Mutational analysis of a nanobody designed against Exiguobacterium glutaredoxin 2

The target, glutaredoxin 2 from Exiguobacterium, is represented by the sequence: MMPSKEHTTLTLYSRPGCTLCEEAAFLLDFVLDEFPDWTFEEVNIEEDAALSLRFLYEIPVVMHQSEIWSYGKFETETIRNRLLEKS

The starting binder is a 126-residue nanobody (VHH): QVQLQESGGGLVQAGGSLTLSCAVSGLDFGYFTHGWFRQAPGKEREFVAAISADDGYTYYTDSVKGRFTISRDNAKNTVFLQMNSLKPEDTAVYYCAAHRSLSYFVRVDGPKRFYWGQGTQVTVSS

Predicted starting complex, target first:
């Protein structure tokens, strides 16, 4: 099977000035060093009113497709375990 | 050529203190996030502390909050980790790290995302 990019792309929902979001991006990049087929994209919730309403108090949010894997303070083991389940 | 050289590790009694230093060369020091990771035998390397390039915001893993302090001296291209109230659980090889800041766009592949030092052993006896 040739995996589509969406199957191996995480979304990090964030906003400018969010220090927990900066930490999450830094640590997510650290975790993904173990998973070369995976990547993430960062989405600024301030550019989308629906995302702002949904995630205003939950960022940083790590999502895979429609499933939230993490919200709030980023924990490397939580994300690593989810990635191992998908490998 | 990028080099990160840790020093200051050693053997210390529980409750004691150590200061780790990391001399950094070959990169534009003030534009990187600097941090410390550690690895105990048989375990994965884990995050300890980082200090942001832009605003100097500091991040800590929960188990070291209140006991460890990361700092930097841009004039000396040096990162420090002050470790107080050390516990046997803190025993590990400590690695200095430098990470290029990312915008909210992430590259799938490219140059190494992290630069690593060789590590310095910290052993906390009970």
């Amino acid at each position: 099977m040739m995996p589509s990019k969406e199957h191996t792309t995480l979304t990090l929902y964030s906003r400018p000035g969010c220090t927990l979001c900066e930490e999450a991006a830094f640590l997510l990049d650290f975790v993904l060093d173990e998973f070369p087929d995976w990547t993430f994209e960062e989405v600024n919730i301030e550019e989308d009113a629906a995302l702002s309403l949904r995630f205003l108090y939950e960022i940083p949010v790590v999502m895979h497709q429609s499933e939230i894997w993490s919200y709030g303070k980023f924990e490397t083991e939580t994300i690593r375990n989810r990635l191992l389940e998908k490998s | 050529q990028v080099q990160l050289q840790e020093s200051g590790g050693g053997l210390v009694q529980a409750g004691g203190s150590l200061t780790l230093s990391c001399a950094v060369s070959g990169l534009d020091f003030g534009y990187f996030t600097h941090g410390w990771f550690r690895q105990a035998p048989g375990k994965e390397r884990e995050f300890v502390a980082a200090i942001s390039a832009d605003d100097g915001y500091t991040y800590y893993t929960d188990s070291v909050k209140g006991r460890f302090t990361i700092s930097r001296d841009n004039a000396k291209n040096t990162v420090f980790l002050q470790m107080n109230s050390l516990k046997p659980e803190d025993t590990a090889v400590y690695y200095c790290a430098a990470h290029r800041s990312l915008s909210y766009f992430v590259r799938v592949d490219g140059p190494k995302r992290f630069y690593w030092g060789q590590g310095t052993q910290v052993t906390v006896s009970s």

Residues are numbered sequentially along each chain, not by an antibody scheme. The site centres on a helical target surface, where hydrophobic F26, L27 and F30 lie among acidic E22, E23 and D29, with E42 on a nearby strand. The binder covers the hydrophobic patch with framework residues F37, F47 and W116, together with T33 (CDR1), A50 (CDR2), H99 and F114 (CDR3). All structures, and all gains, losses and neutral effects, are computational estimates rather than measurements. Each mutant is made from, and compared with, the best design so far.

(1) The mutant Y57R is predicted to be affinity-neutral. In CDR2, Y57 rests against target T19, whereas the arginine forms a salt bridge with target E22, and binder Y59 takes up contact with T19. Exchanging packing for an ion pair appears to be an even trade, and the starting design is retained.

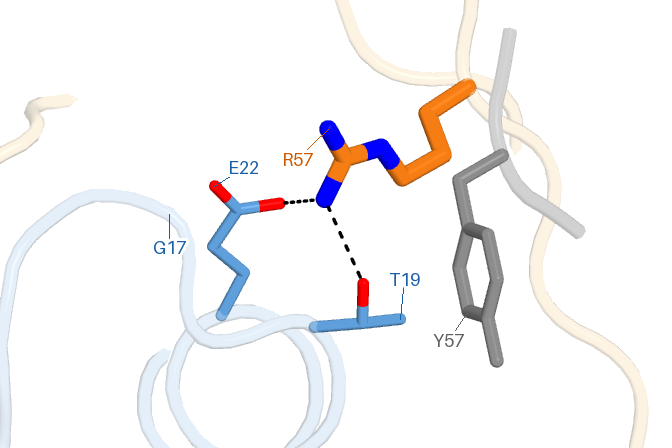
Y57R beside target G17, T19 and E22, with the old side chain gray, the new one orange and target residues blue. Here and below, any dashes link polar atoms that lie close in one sampled model; only those that persist from model to model count as bonds in the text.

(2) As far as binding the target goes, Y57F/Y59F/R113E/F114Y is predicted to be strongly detrimental. No reliable binding mode emerges. Y59F removes the CDR2 hydroxyl able to hydrogen-bond to target E22, while R113E turns a CDR3 salt bridge with target D29 into a likely repulsion. Both are plausible causes, but neither is separated from the other mutations.

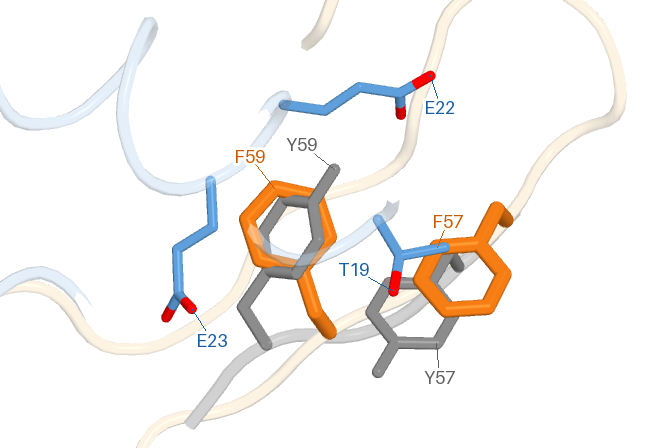
Y59F and Y57F with target T19, E22 and E23.

(3) Carrying F114Y, the modelled complex appears far less stable than that of the best design so far. Binder F114 lies against target F26, D29 and F30, and one added hydroxyl leaves the nanobody without a convincing placement. This largely hydrophobic contact may lack room for the hydroxyl, or bury it without a partner. The mutation could by itself account for the preceding result.

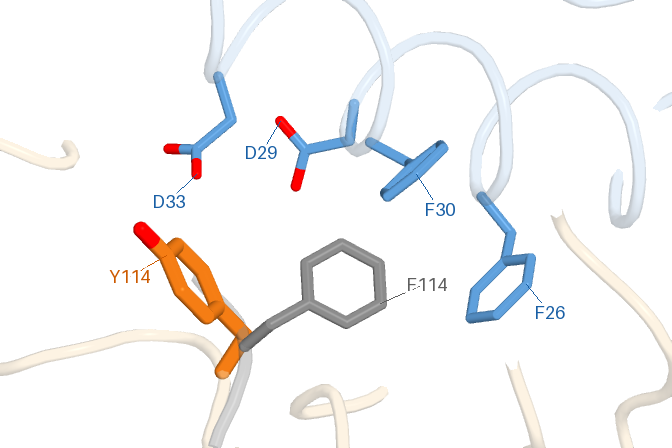
F114Y superimposed on the earlier pose, with target F26, D29, F30 and D33.

(4) The mutant S103R/Y104F/R113S is classed as affinity-reducing in the prediction. The nanobody adopts a different pose, in which R103 of CDR3 meets target P16 and residue 104 loses its packing against target E42. S113 only grazes E42, and the salt bridge to target D29 is gone. Losing that anchor may permit the rearrangement, although the individual effects are unresolved.

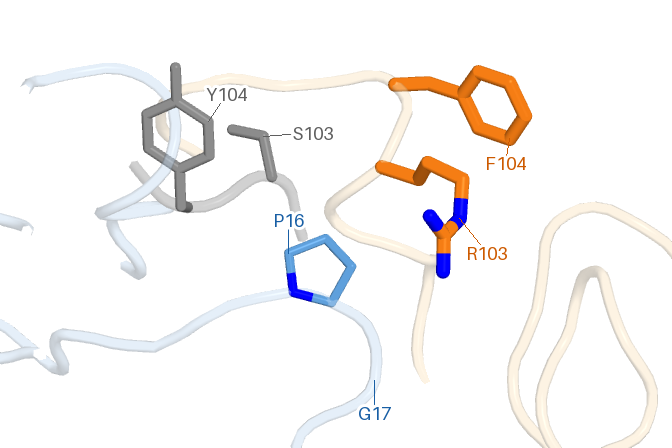
Y104F and S103R near target P16 and G17, with the old binder superimposed on the new pose.

(5) For target binding, Y59L/L102I/R107S is expected to be highly detrimental. The model finds no dependable pose. In CDR3, L102 and R107 had only brushed target D29 and T39, respectively, so suspicion falls on Y59L: leucine cannot reproduce the hydrogen bond to target E22 and may not reach E23.

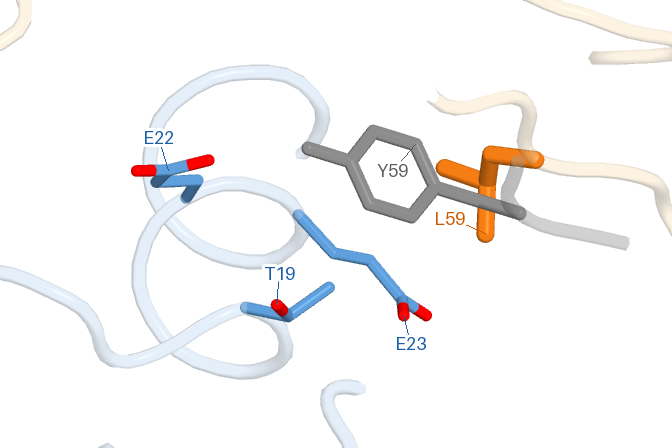
Y59L with target T19, E22 and E23.

(6) With F32Y/S101V/V106I/P111E, the predicted complex appears more stable than that of the best design so far. None of these positions, 32 in CDR1 and the others in CDR3, contacts the target consistently before or after mutation. Binder Y59 gains packing against target T19, but the contacts do not otherwise explain the improvement. All four mutations are carried forward.

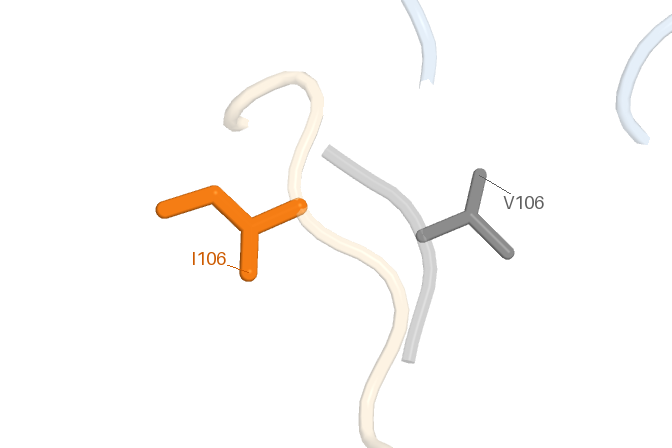
V106I, with the old binder superimposed on the new pose and no target residue close enough to draw.

(7) The mutant S52T/Y59L/F105I/R107H is predicted to be strongly affinity-reducing. In the best design so far, F105 lies against target P16, E42 and N44, while R107 pairs with target D29, hydrogen-bonds to T39 and touches F40. The mutant has no reliable pose. A shorter, mostly neutral histidine is unlikely to keep that salt bridge, and the loss of the rings at 59 and 105 may add to the cost.

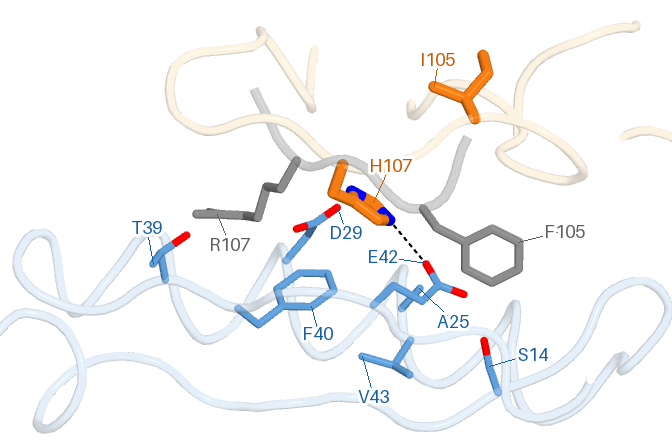
R107H and F105I with target residues including D29, T39, F40 and E42.

(8) As far as binding goes, S103R is predicted to be beneficial. The serine has no persistent target contact, whereas arginine reaches target A25 and E42 and forms a salt bridge with the latter. Its length and charge seem well matched to this acidic surface. Its neighbours also adjust: Y104 gains a hydrogen bond to target S14 and packing against E42 and V43, while F105 releases target P16, E42 and N44. S103R is carried forward.

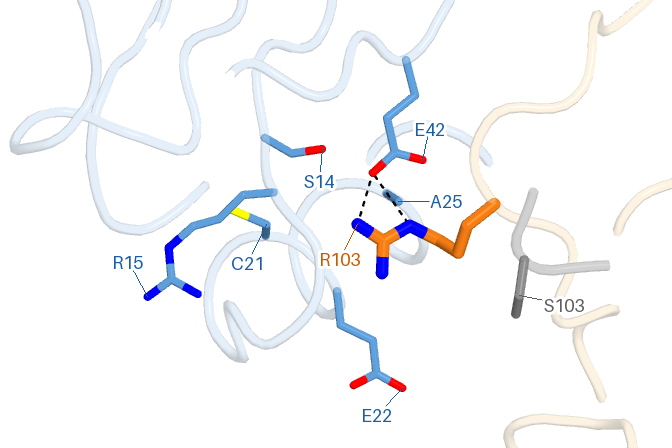
S103R with target residues including S14, E22, A25 and E42.

(9) Carrying Y59L/Y104H/R113H/F114L, the computed complex appears far less stable. The nanobody can no longer be placed with confidence. These mutations alter the partners of target E22, S14, D29 and the F26 and F30 patch all at once, so no single loss can be held responsible.

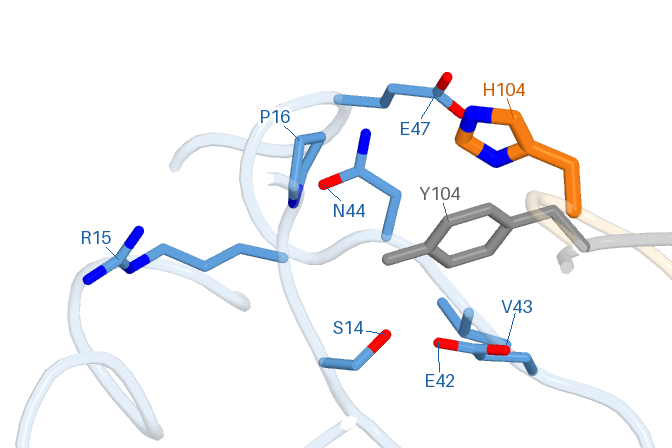
Y104H with target residues including S14, P16, E42 and N44.

(10) The prediction classes Y57W/G110N/F114Q as sharply affinity-reducing. No clear pose remains. G110 had no lasting target contact and Y57 lay against target T19, while F114Q puts a polar amide where a ring met target F26 and F30. Given the sensitivity to F114Y, this is the likeliest cause, though it is not isolated.

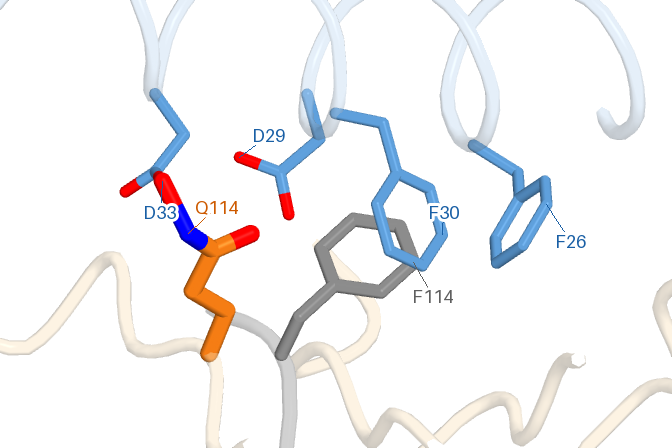
F114Q with target F26, D29, F30 and D33.

(11) For binding the target, Y104R is computed to be severely detrimental. Y104 hydrogen-bonds to target S14 and lies across P16, E42, V43 and N44; arginine holds none of these contacts. The pose shifts, binder R103 loses its salt bridge with target E42, and binder S52 loses a hydrogen bond to target E22. Positive charge apparently cannot substitute for a ring here, even beside an acidic residue.

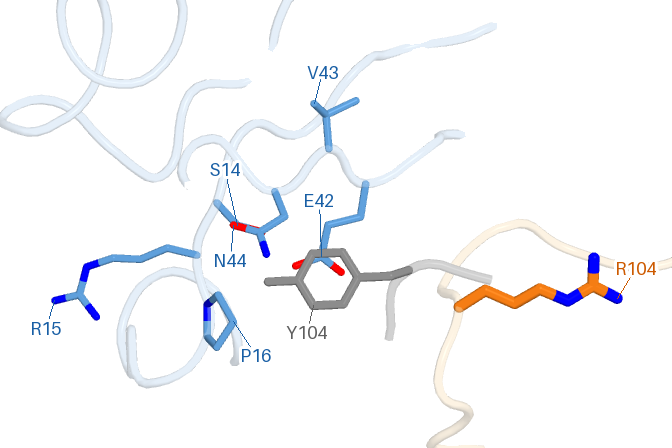
Y104R with target S14, R15, P16, E42, V43 and N44.

(12) With Y59R/Y104N/R113E, the modelled complex appears much less stable than that of the best design so far. Its geometry is uncertain, so an explanation must rest on the former contacts. The rings that met target E23 and P16 are removed, and E113 would confront target D29 with a like charge.

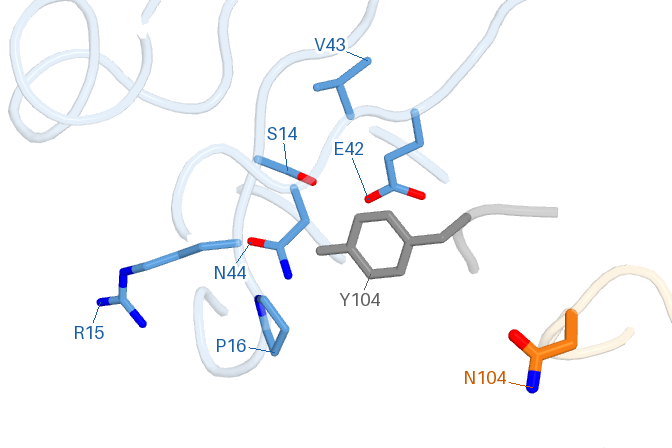
Y104N superimposed on the earlier pose, near target S14, P16, E42 and N44.

(13) The mutant Y59Q/Y104N/R113Y is predicted to be strongly affinity-reducing. Again no credible pose is found. Tyrosine at 113 avoids repelling target D29 but cannot form the salt bridge, and amides replace the rings at 59 and 104. Avoiding the repulsion is evidently not enough when these contacts are also disturbed.

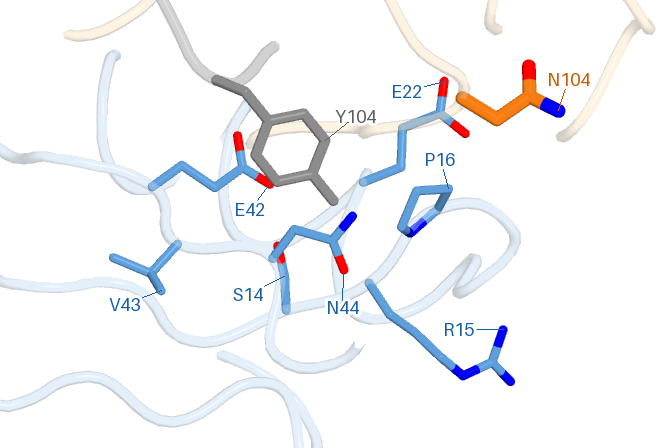
Y104N superimposed on the earlier pose, near target S14, P16, E22 and E42.

(14) As far as binding goes, H99K/R103F/Y104F/D109G is expected to be very detrimental. K99 stays against target F26 and exchanges a hydrogen bond to D29 for a salt bridge, while position 109 remains peripheral. However, F103 loses hold of target A25 and E42, and binder S52 loses its bond to target E22. F104 meets target R15, P16 and E42 but cannot hydrogen-bond to S14 as tyrosine did. Loss of the R103 salt bridge is a plausible contributor.

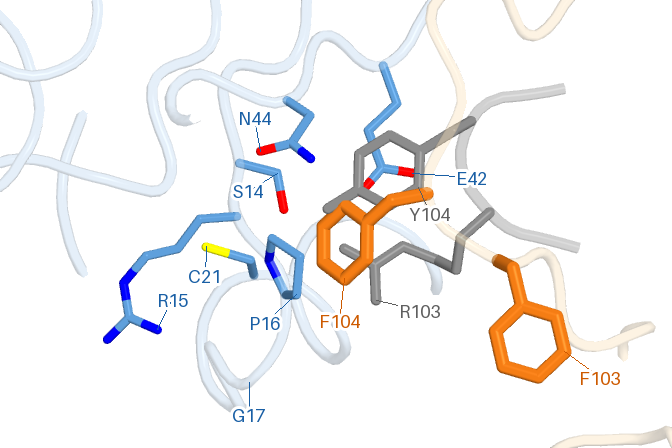
Y104F and R103F with target residues including S14, R15, P16 and E42.

(15) Carrying A50R/R103Q/D109E/F114R, the predicted complex appears far less stable. No trustworthy pose results. A50 and F114 both adjoin target F26, so the arginines would bring bulk and charge into the hydrophobic centre. R103Q also removes the charge that pairs with target E42, and any of these changes could contribute.

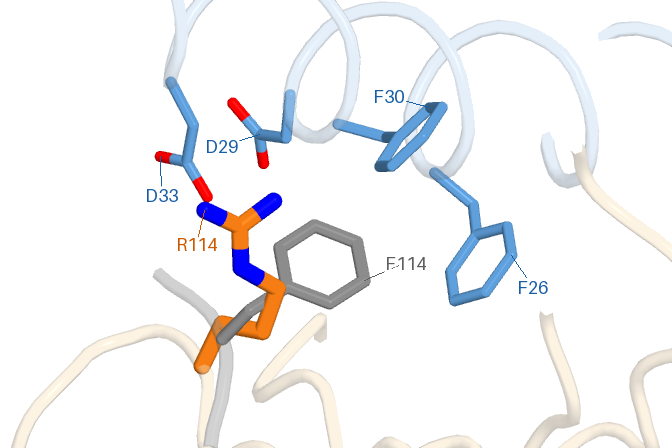
F114R superimposed on the earlier pose, with target F26, D29, F30 and D33.

(16) The mutant Y57N/Y104F/F105G is predicted to be affinity-enhancing. N57 trades packing against target T19 for a hydrogen bond to target E22; binder S52 loses its bond to that glutamate, and the like charge of binder D55 is no longer close to it. F104 gives up the hydroxyl bond but spreads over target S14, R15, P16, E42, V43 and N44, with a backbone hydrogen bond to E42. R103 now hydrogen-bonds to target S14 and contacts E22. Residue 105 has no sustained contact in either form, though glycine may help the loop settle. The credit cannot be divided, and all three mutations are carried forward.

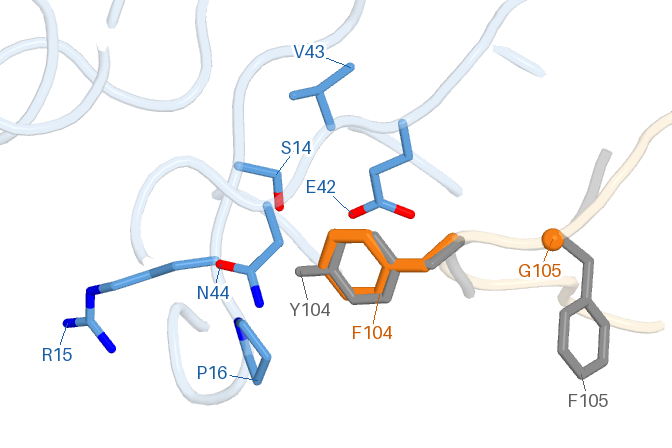
Y104F and F105G with target S14, R15, P16, E42, V43 and N44.

(17) For target binding, D28T/R103G/R113L is predicted to be highly detrimental. The binding mode becomes indeterminate. D28 in CDR1 had no regular target contact, but R103 paired with target E42, and R113 paired with target D29 while hydrogen-bonding to the backbone of L32 and W38. Neither glycine nor leucine can supply these side-chain interactions, which probably explains the loss.

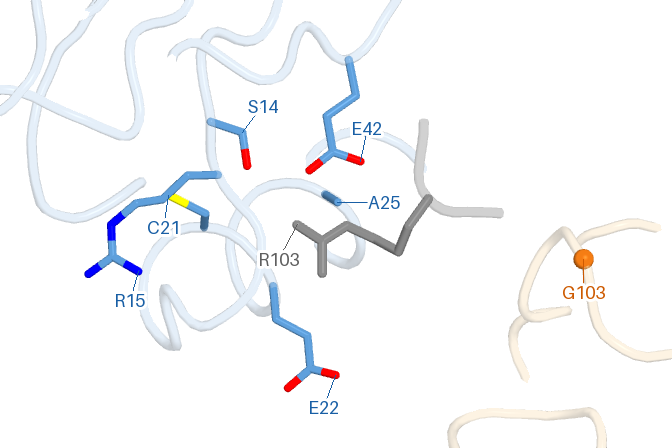
R103G superimposed on the earlier pose, near target S14, E22 and E42.

(18) With R103H/F104I/D109Y/F114L, the modelled complex appears less stable than that of the best design so far. The pose shifts and H103 and I104 disengage, although L114 still meets target F26, D29 and F30, and Y109 reaches target K5. Hydrogen bonds to target E22 pass from binder N57 and Y59 to T33, S52 and the A53 backbone, while binder F47 leaves target F26. The new contacts apparently fail to compensate for those lost.

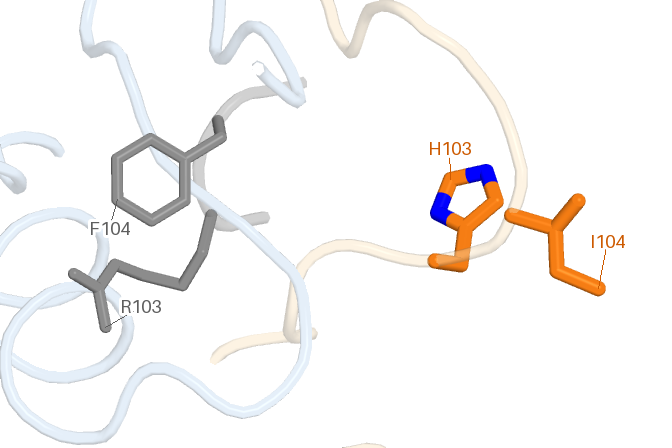
F104I and R103H, with the old binder superimposed on the new pose and no target residue close enough to draw.

(19) The prediction classes R103P as affinity-reducing. Proline only skims target E42, giving up the salt bridge there, the hydrogen bond to target S14 and the packing against E22. This single mutation supports a direct role for the arginine, although proline may also constrain the loop. It is not retained.

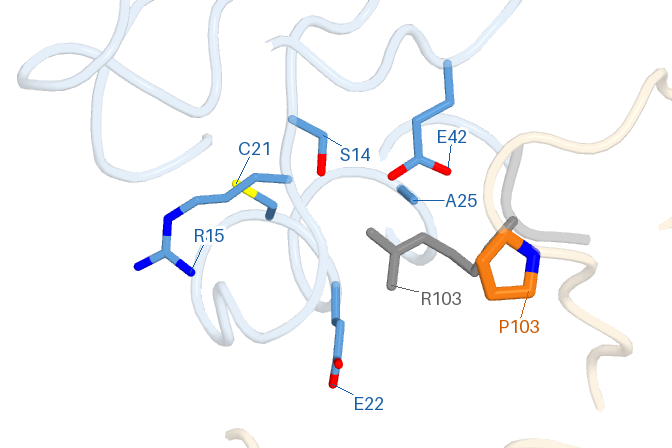
R103P with target S14, R15, C21, E22, A25 and E42.

The best design overall is mutant 16, which is predicted to bind far better than the starting nanobody and differs from it by F32Y/Y57N/S101V/S103R/Y104F/F105G/V106I/P111E.

Its sequence is: QVQLQESGGGLVQAGGSLTLSCAVSGLDFGYYTHGWFRQAPGKEREFVAAISADDGNTYYTDSVKGRFTISRDNAKNTVFLQMNSLKPEDTAVYYCAAHRVLRFGIRVDGEKRFYWGQGTQVTVSS

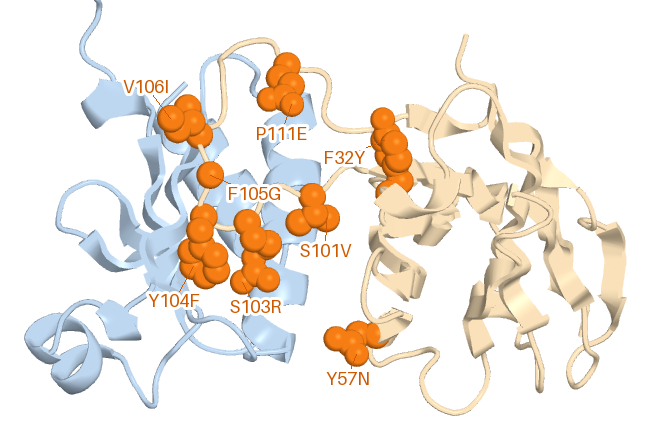
The whole final complex, with the target pale blue, the binder pale orange and side chains that differ from the start as orange spheres.

Taken together, the predictions favor a hydrophobic cover for target F26 and F30, supplied by binder F37, F47, A50, F114 and W116. Phenylalanine is preferred at 114, where even tyrosine is very costly. Around this centre they favor arginines directed at target acids: R103 at E42, and R107 and R113 at D29, although only R103 is supported by single mutations. Target E22 is served by hydrogen bonds from binder Y59 and N57, with position 57 also tolerating arginine. At binder position 104, the favored side chain is a phenylalanine or tyrosine ring lying across target P16 and the strand from E42 to N44.

The predictions disfavor added polarity at binder position 114, arginine at 104 and removal of the arginine at 103. Every mutant that replaces binder Y59 or R113 also fares worse, though always alongside other mutations, so keeping both, and especially avoiding an acid opposite target D29, is the better-supported choice.